# Side-chain replacements in a minibinder against Francisella philomiragia RNA pyrophosphohydrolase

Target, RNA pyrophosphohydrolase from Francisella philomiragia subsp. philomiragia: MIDKSGYRANVAIVLLNRQDRVFWGQRKSRTSWQFPQGGVATGETPLQAMYRELYEEVGLRPHDVEVIASTRDWFKYDIPDSLVRSREPVCIGQKQKWFLLRLKTSESNINLEANDSPEFDNWRWVSYWYPINHVVYFKQDVYRRALTYFKEYIN

Starting minibinder, 94 residues: DDDVEDENDSEEVKEFRRLMRGVFFYLSGQRPVRGNVSVSLRDLQSYMRRNFPGLPEYNVFIDDVYDFYDDIYEDDNTVTFAEILALYRYRLAQ

In silico complex, binder last:
Amino acid sequence: MIDKSGYRANVAIVLLNRQDRVFWGQRKSRTSWQFPQGGVATGETPLQAMYRELYEEVGLRPHDVEVIASTRDWFKYDIPDSLVRSREPVCIGQKQKWFLLRLKTSESNINLEANDSPEFDNWRWVSYWYPINHVVYFKQDVYRRALTYFKEYIN
Amino acid sequence: DDDVEDENDSEEVKEFRRLMRGVFFYLSGQRPVRGNVSVSLRDLQSYMRRNFPGLPEYNVFIDDVYDFYDDIYEDDNTVTFAEILALYRYRLAQ
Repeated sequence: MIDKSGYRANVAIVLLNRQDRVFWGQRKSRTSWQFPQGGVATGETPLQAMYRELYEEVGLRPHDVEVIASTRDWFKYDIPDSLVRSREPVCIGQKQKWFLLRLKTSESNINLEANDSPEFDNWRWVSYWYPINHVVYFKQDVYRRALTYFKEYIN
Repeated sequence: DDDVEDENDSEEVKEFRRLMRGVFFYLSGQRPVRGNVSVSLRDLQSYMRRNFPGLPEYNVFIDDVYDFYDDIYEDDNTVTFAEILALYRYRLAQ
């Protein structure tokens, strides 16, 4: 859903293993890699959206994870003006709630094929800061902001 | 076509535009290919991979465009000829 101001509401997940490495997923049929993420549906809270996306994209259920932290406010990022399309629907950016999770059960519970339309077809653990320079360029600043915010919650 | 040309375009942009005009014509069947002609991003990605596997920079760019639109416009996976050129110009300016 795109709000009255032109922002699409979204949630994003930083999933840690026991060694504080982060889940890094390759988008199906693409060369790009990202964190799990997805839109907040009408009538859904950000927390509900986070658990739904966690299951749909990573195959993990609430009991598989501990929520360490979440962002209080929306992290907004704007689409560069030259890339905002003039045709409907018009979106000028995303607003995101970010969640820091830790996997509490076996990584064998990760299942990229939990539904019929997988987002990822490959995954691996990467170092905590690795994603900032390896996600698509227009997400790099919001990734830096979220990972920097969450760093104080990790020992 | 004149509606998407910029006299300041680099040779890289001109070469990309030339290739994309042919691709958009094939995928859309429309003549002339004007800036408002649109194609499915899935079809564009598949066509580029099948027919131009030796152009990795273009294929990476098309994947990035698909990711951009998929993230922003969940139910709309199309791009116009003018839009793909604007995205390419922006990419090269980085």

The site on the target combined basic residues (R8, R27, R30, R85, R87 and K139) with a nonpolar patch formed by I79, P80, L83, Y137 and F138. The starting binder met it mainly through helices 3 and 4 and the loop and strand between them. All structures and binding effects described here are predictions, and none was measured. Each variant was made from, and compared with, the best design so far, termed the incumbent.

## 1. Q45R and T78I

Replacements Q45R in helix 2 and T78I in strand 2 left computed binding about the same. Binder Q45 had only grazed target S29 and R30, whereas arginine formed a hydrogen bond to the S29 backbone. Isoleucine at 78 kept the backbone hydrogen bond to target R87 but lost the one from the threonine hydroxyl. The gain and loss may have cancelled, or both may have been unimportant. Neither replacement was kept.

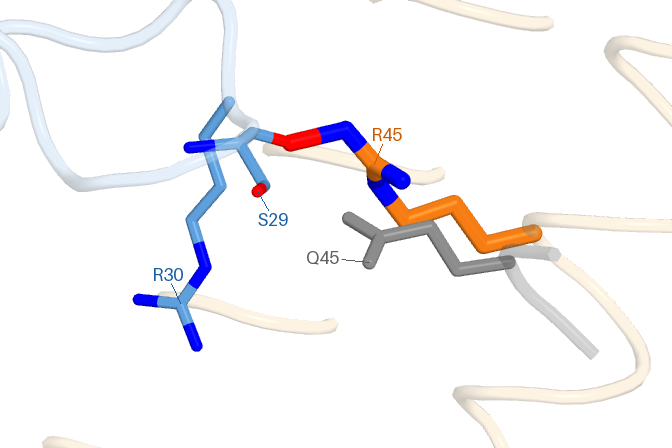
Q45R beside target S29 and R30, with the old side chain in gray, the new one in orange and target residues in blue. The close-ups each come from a single predicted structure, whose polar contacts are dashed; the text counts only contacts that most of the models share.

## 2. D67E

D67E, in helix 3, had a neutral predicted effect and was not retained. Like aspartate, glutamate formed a salt bridge with target R27 and a hydrogen bond to target S32. The longer side chain lost the bridge to target R30 and reached V136, suggesting that the position tolerated extra length when the charge was conserved.

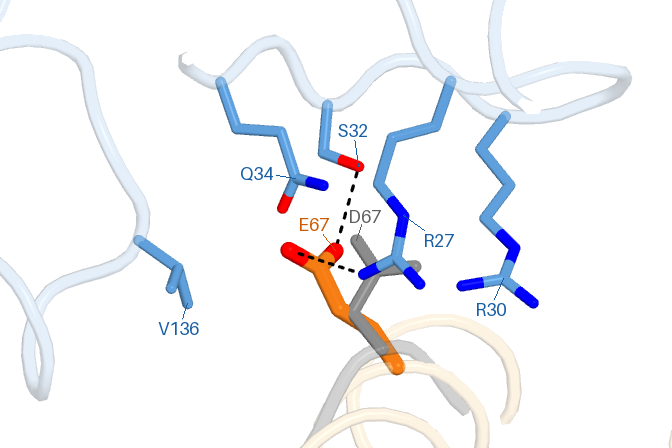
D67E among target R27, R30, S32, Q34 and V136.

## 3. L87P

With L87P in helix 4, the modelled interface neither improved nor deteriorated, and leucine stayed. Proline preserved the contact with target L83 and, along with binder A86, touched target S82, while binder Y90 lost its contact with L83. Proline usually strains a helix, but no net penalty appeared here.

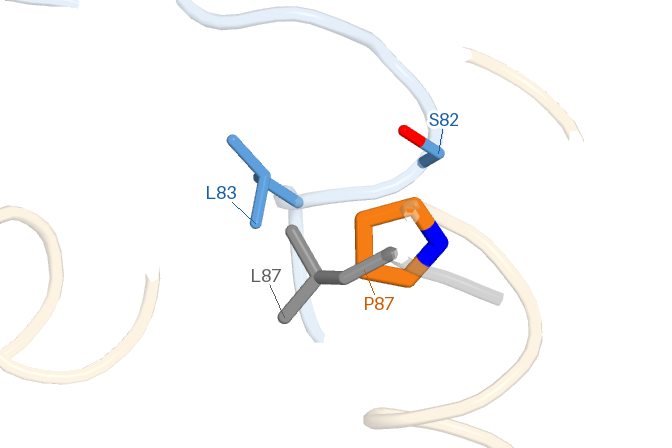
L87P next to target S82 and L83.

## 4. T80E

The strand 2 replacement T80E made no appreciable difference to computed binding. Glutamate lay against target R87, as threonine had, and added a salt bridge to it. Binder E83 gained a bridge to target R85, and the backbone hydrogen bond of binder T78 moved from target R87 to R85. The extra ion pairs may have repaid little more than the cost of shedding water. The incumbent stood.

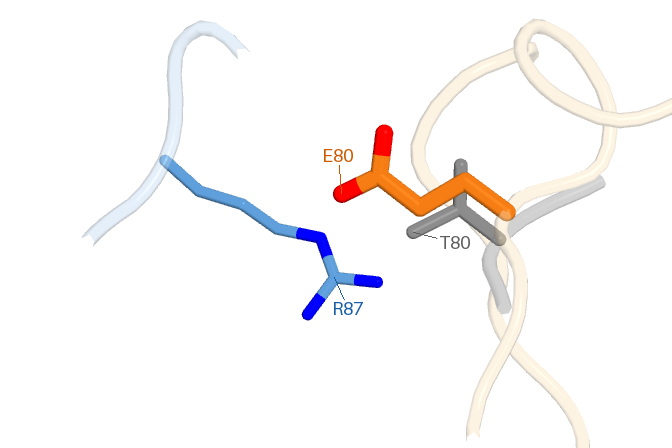
T80E alongside target R87.

## 5. D67K and D70Y

Together, D67K and D70Y in helix 3 were disfavored by the calculation and were discarded. Both aspartates had formed salt bridges with target R27 and R30. The variant could not be placed reliably on the target, so its contacts were unknown. Reversing one charge and removing another beside two arginines plausibly spoiled the electrostatic match, although the two effects were not separated.

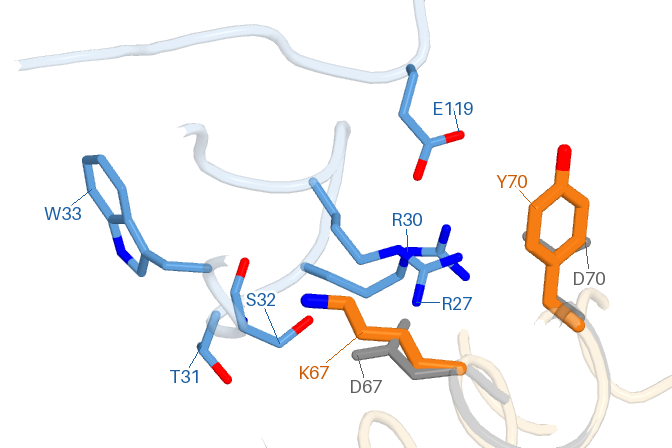
D67K and D70Y laid onto the incumbent's pose, near target R27, R30, S32 and E119.

## 6. Y66D and D76E

The variant carrying Y66D in helix 3 and D76E in the following loop was predicted to bind about as tightly as the incumbent. Position 66 exchanged ring packing against target R30 for a salt bridge, and position 76 kept its bridges to target R85 and R87. Other contacts were traded, with binder D71 gaining a hydrogen bond to target Q37 and losing its bridge to R27. The starting design remained the incumbent.

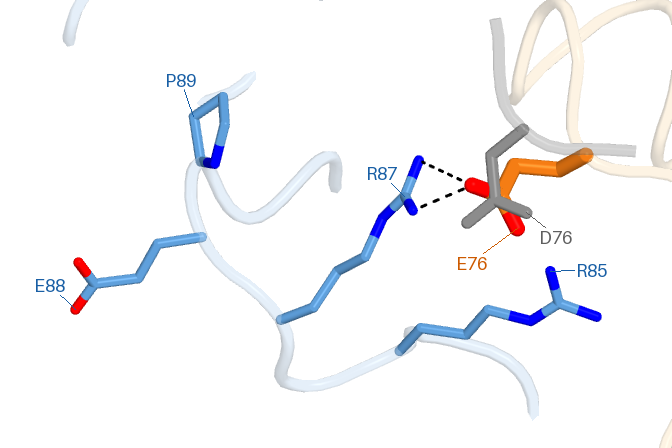
D76E with target R85, R87, E88 and P89.

## 7. Y90W and R91K

With Y90W and R91K in helix 4, computed binding went up sharply, and this variant became the incumbent. Binder Y90 had rested against target P80, L83 and Y137; tryptophan kept these partners and also reached F138. Binder R91 had made no lasting contact, whereas lysine lay against target Y137. Nearby, binder E83 gained contact with target L83 and a salt bridge to R85.

The larger indole ring and the lysine's methylene groups probably covered the nonpolar patch more fully. Neither replacement was tested alone, so the gain belonged to the pair.

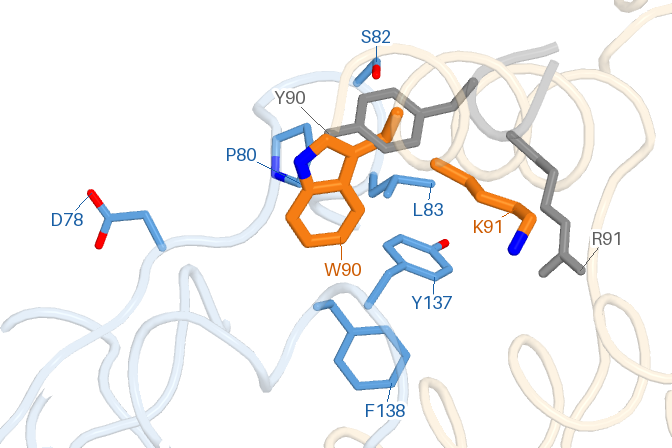
Y90W and R91K with target P80, L83, Y137 and F138.

## 8. D71N and V79Q

Combining D71N in helix 3 with V79Q in strand 2 had a negative predicted effect, and both were dropped. Binder D71 had formed salt bridges with target R27 and K139. The neutral amide instead touched R27 and made hydrogen bonds to target Q34 and K139. Glutamine at 79 formed a hydrogen bond to target R85, which valine had scarcely reached.

The binder also shifted, losing the contacts of its D63 with target T31 and its D64 with target V136. Loss of charge at 71 was a plausible cause, but V79Q could have contributed.

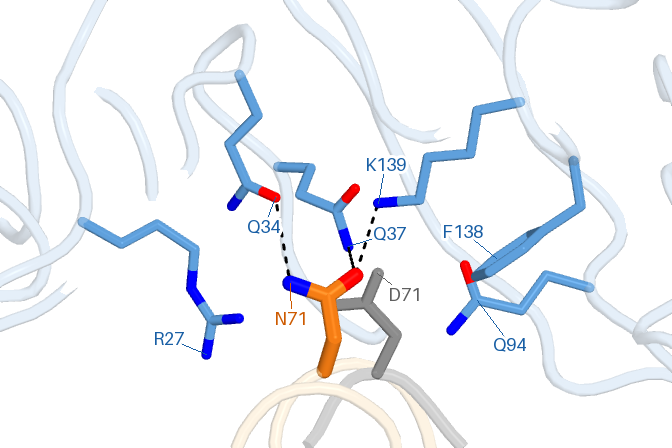
D71N amid target R27, Q34, Q37, Q94 and K139.

## 9. D63S and D64V

When D63S and D64V were introduced into helix 3, the modelled interface deteriorated, so the aspartates stayed. In the incumbent, D63 leaned on target R30 and made hydrogen bonds to the backbone and side chain of target T31. Serine sustained none of these contacts. Valine at 64 kept the contact with target V136 and added F138, which apparently did not compensate for removing two acids near a basic surface.

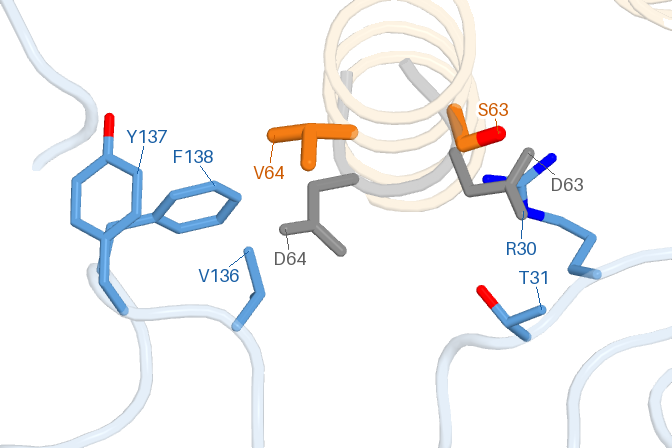
D63S and D64V near target R30, T31, V136 and F138.

## 10. Y69F

Y69F, in helix 3, was predicted to bind much more tightly and was carried into the new incumbent. Both rings lay against target R85, and the only added contact was a hydrogen bond elsewhere, from binder Q45 to the backbone of target S29. The contacts did not explain so large an effect. Removing the hydroxyl may have avoided burying a polar group or improved the binder's own packing.

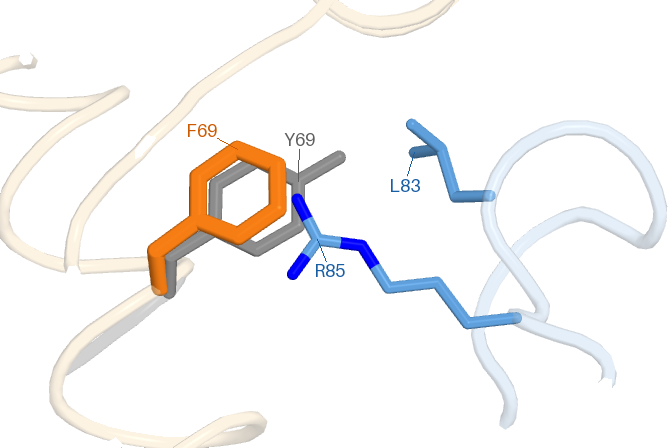
Y69F beside target L83 and R85.

## 11. D64F and K91F

With D64F in helix 3 and K91F in helix 4, computed binding went down sharply, and the incumbent was retained. Phenylalanine at 64 touched target Y137 as well as V136, while that at 91 took over the lysine's contact with Y137. However, binder D63 lost its contacts with target R30 and the T31 backbone, binder Q45 lost its hydrogen bond, and binder D70 came near the like-charged target E119. Two bulky rings around Y137 may have disturbed the neighboring polar contacts.

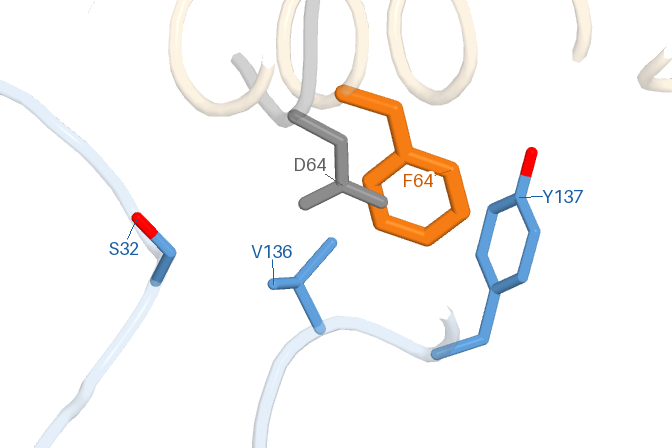
D64F with target S32, V136 and Y137.

## 12. Y66M and E74P

The pairing of Y66M in helix 3 with E74P in the following loop was favored by the calculation and became the incumbent. Methionine lay against target R30, as tyrosine had. Proline exchanged a salt bridge with target R8 for packing against that residue. Binder D64 and D70 gained contacts with target Y137 and R27, respectively, while binder D71 traded its bridge to R27 for a hydrogen bond to target Q37. Proline may have stiffened the loop in a suitable shape, but its share was not isolated.

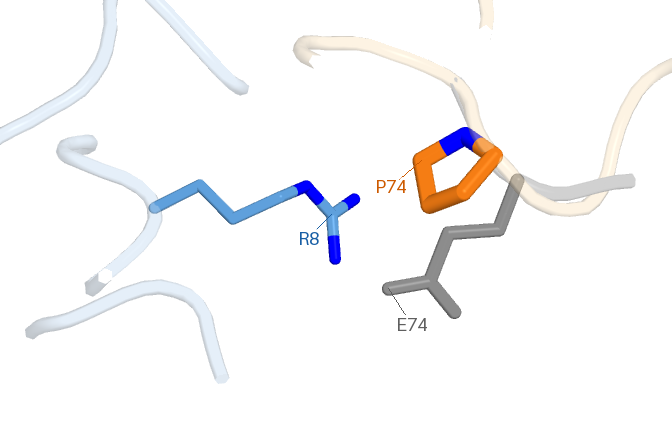
E74P next to target R8.

## 13. I72W and Q94E

I72W in helix 3 and Q94E at the binder's C terminus gave a variant predicted to bind more weakly, and neither was kept. Isoleucine had nestled among target Y77, I79, C91 and G93. Tryptophan lost C91 and reached target Q94 and F138, while binder D71 lost its hydrogen bond to target Y77. The binder's terminal residue touched target Y137 in either form. The indole may have been too large for its niche, though the added terminal charge could also have mattered.

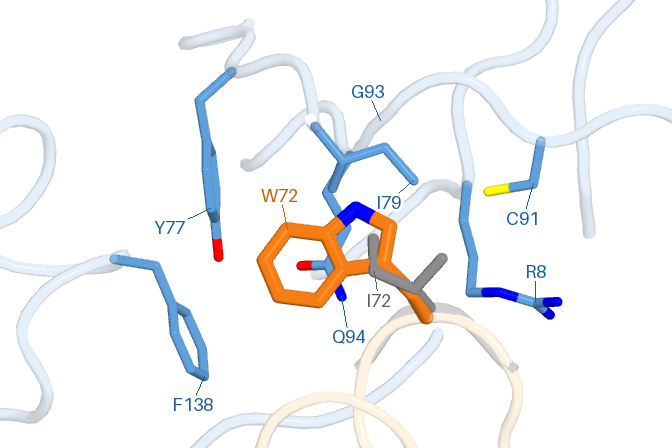
I72W among target R8, Y77, I79, C91, G93, Q94 and F138.

## 14. Q45M and M66E

Q45M in helix 2 and M66E in helix 3 left computed binding essentially unchanged and were not adopted. Methionine at 45 had no persistent target contact, and binder positions 45 and 49 both lost their hydrogen bonds to the backbone of target S29. Glutamate at 66 stayed against target R30 and added a salt bridge. These changes were presumably either minor or mutually offsetting.

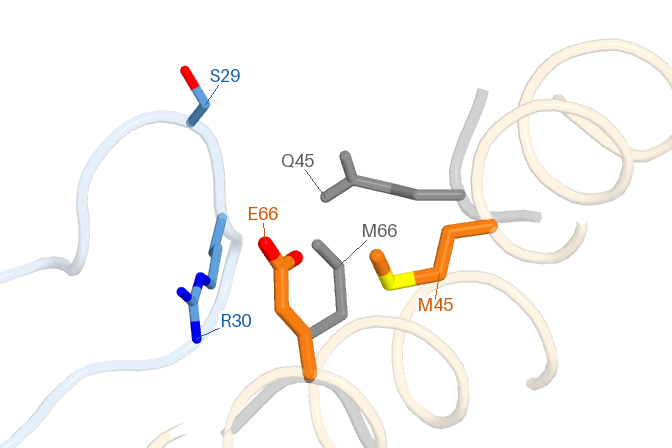
Q45M and M66E near target S29 and R30.

## 15. R49L

For R49L in helix 2, the predicted effect was neutral, and the incumbent stood. Arginine had donated a hydrogen bond to the backbone of target S29, whereas leucine did not engage the target consistently. That bond therefore seemed to contribute little.

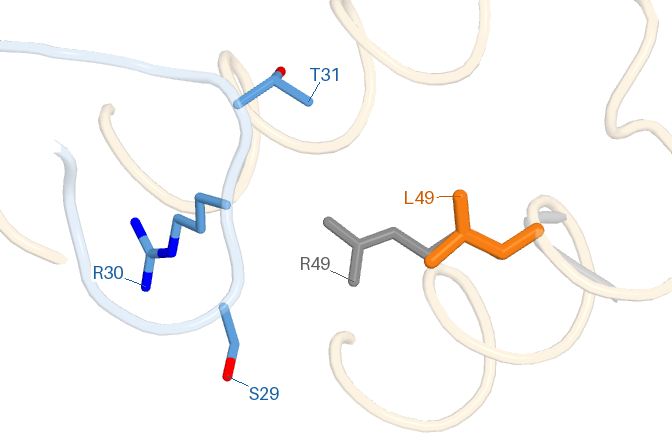
R49L with target S29, R30 and T31.

## The resulting design and the target's preferences

The best design overall was variant 12: DDDVEDENDSEEVKEFRRLMRGVFFYLSGQRPVRGNVSVSLRDLQSYMRRNFPGLPEYNVFIDDVMDFFDDIYPDDNTVTFAEILALYRWKLAQ

It carried Y66M, Y69F, E74P, Y90W and R91K. It was predicted to bind far more tightly than the starting design, and its interface was modelled with confidence.

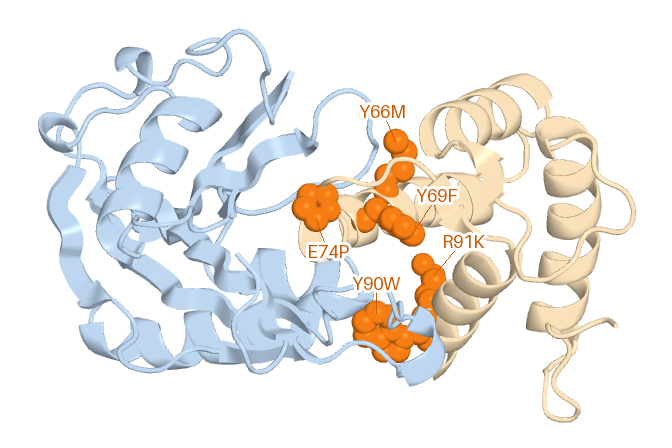
The final complex, with the target in pale blue, the binder in pale orange and side chains that differ from the start as orange spheres.

The predictions favored an acidic helix 3 facing the target's basic and polar residues: binder D63 at target R30 and T31, D67 and D70 at target R27 and R30, and D71 at target K139. Glutamate also served at 67. Beside these, they favored nonpolar side chains: binder F68 and W90 over target I79, L83 and F138, I72 against target Y77 and C91, and phenylalanine rather than tyrosine at 69, against target R85. W90 with K91, and M66 with P74, were supported as pairs.

Binder positions 45, 49, 78, 80 and 87 tolerated the replacements tried, and extra salt bridges from 66 or 80 brought no evident benefit. The calculations disfavored variants that removed acids from 63, 64, 67, 70 or 71, or placed large aromatic rings at 64, 72 or 91. These are the changes to avoid, bearing in mind that each was tested only alongside a second replacement.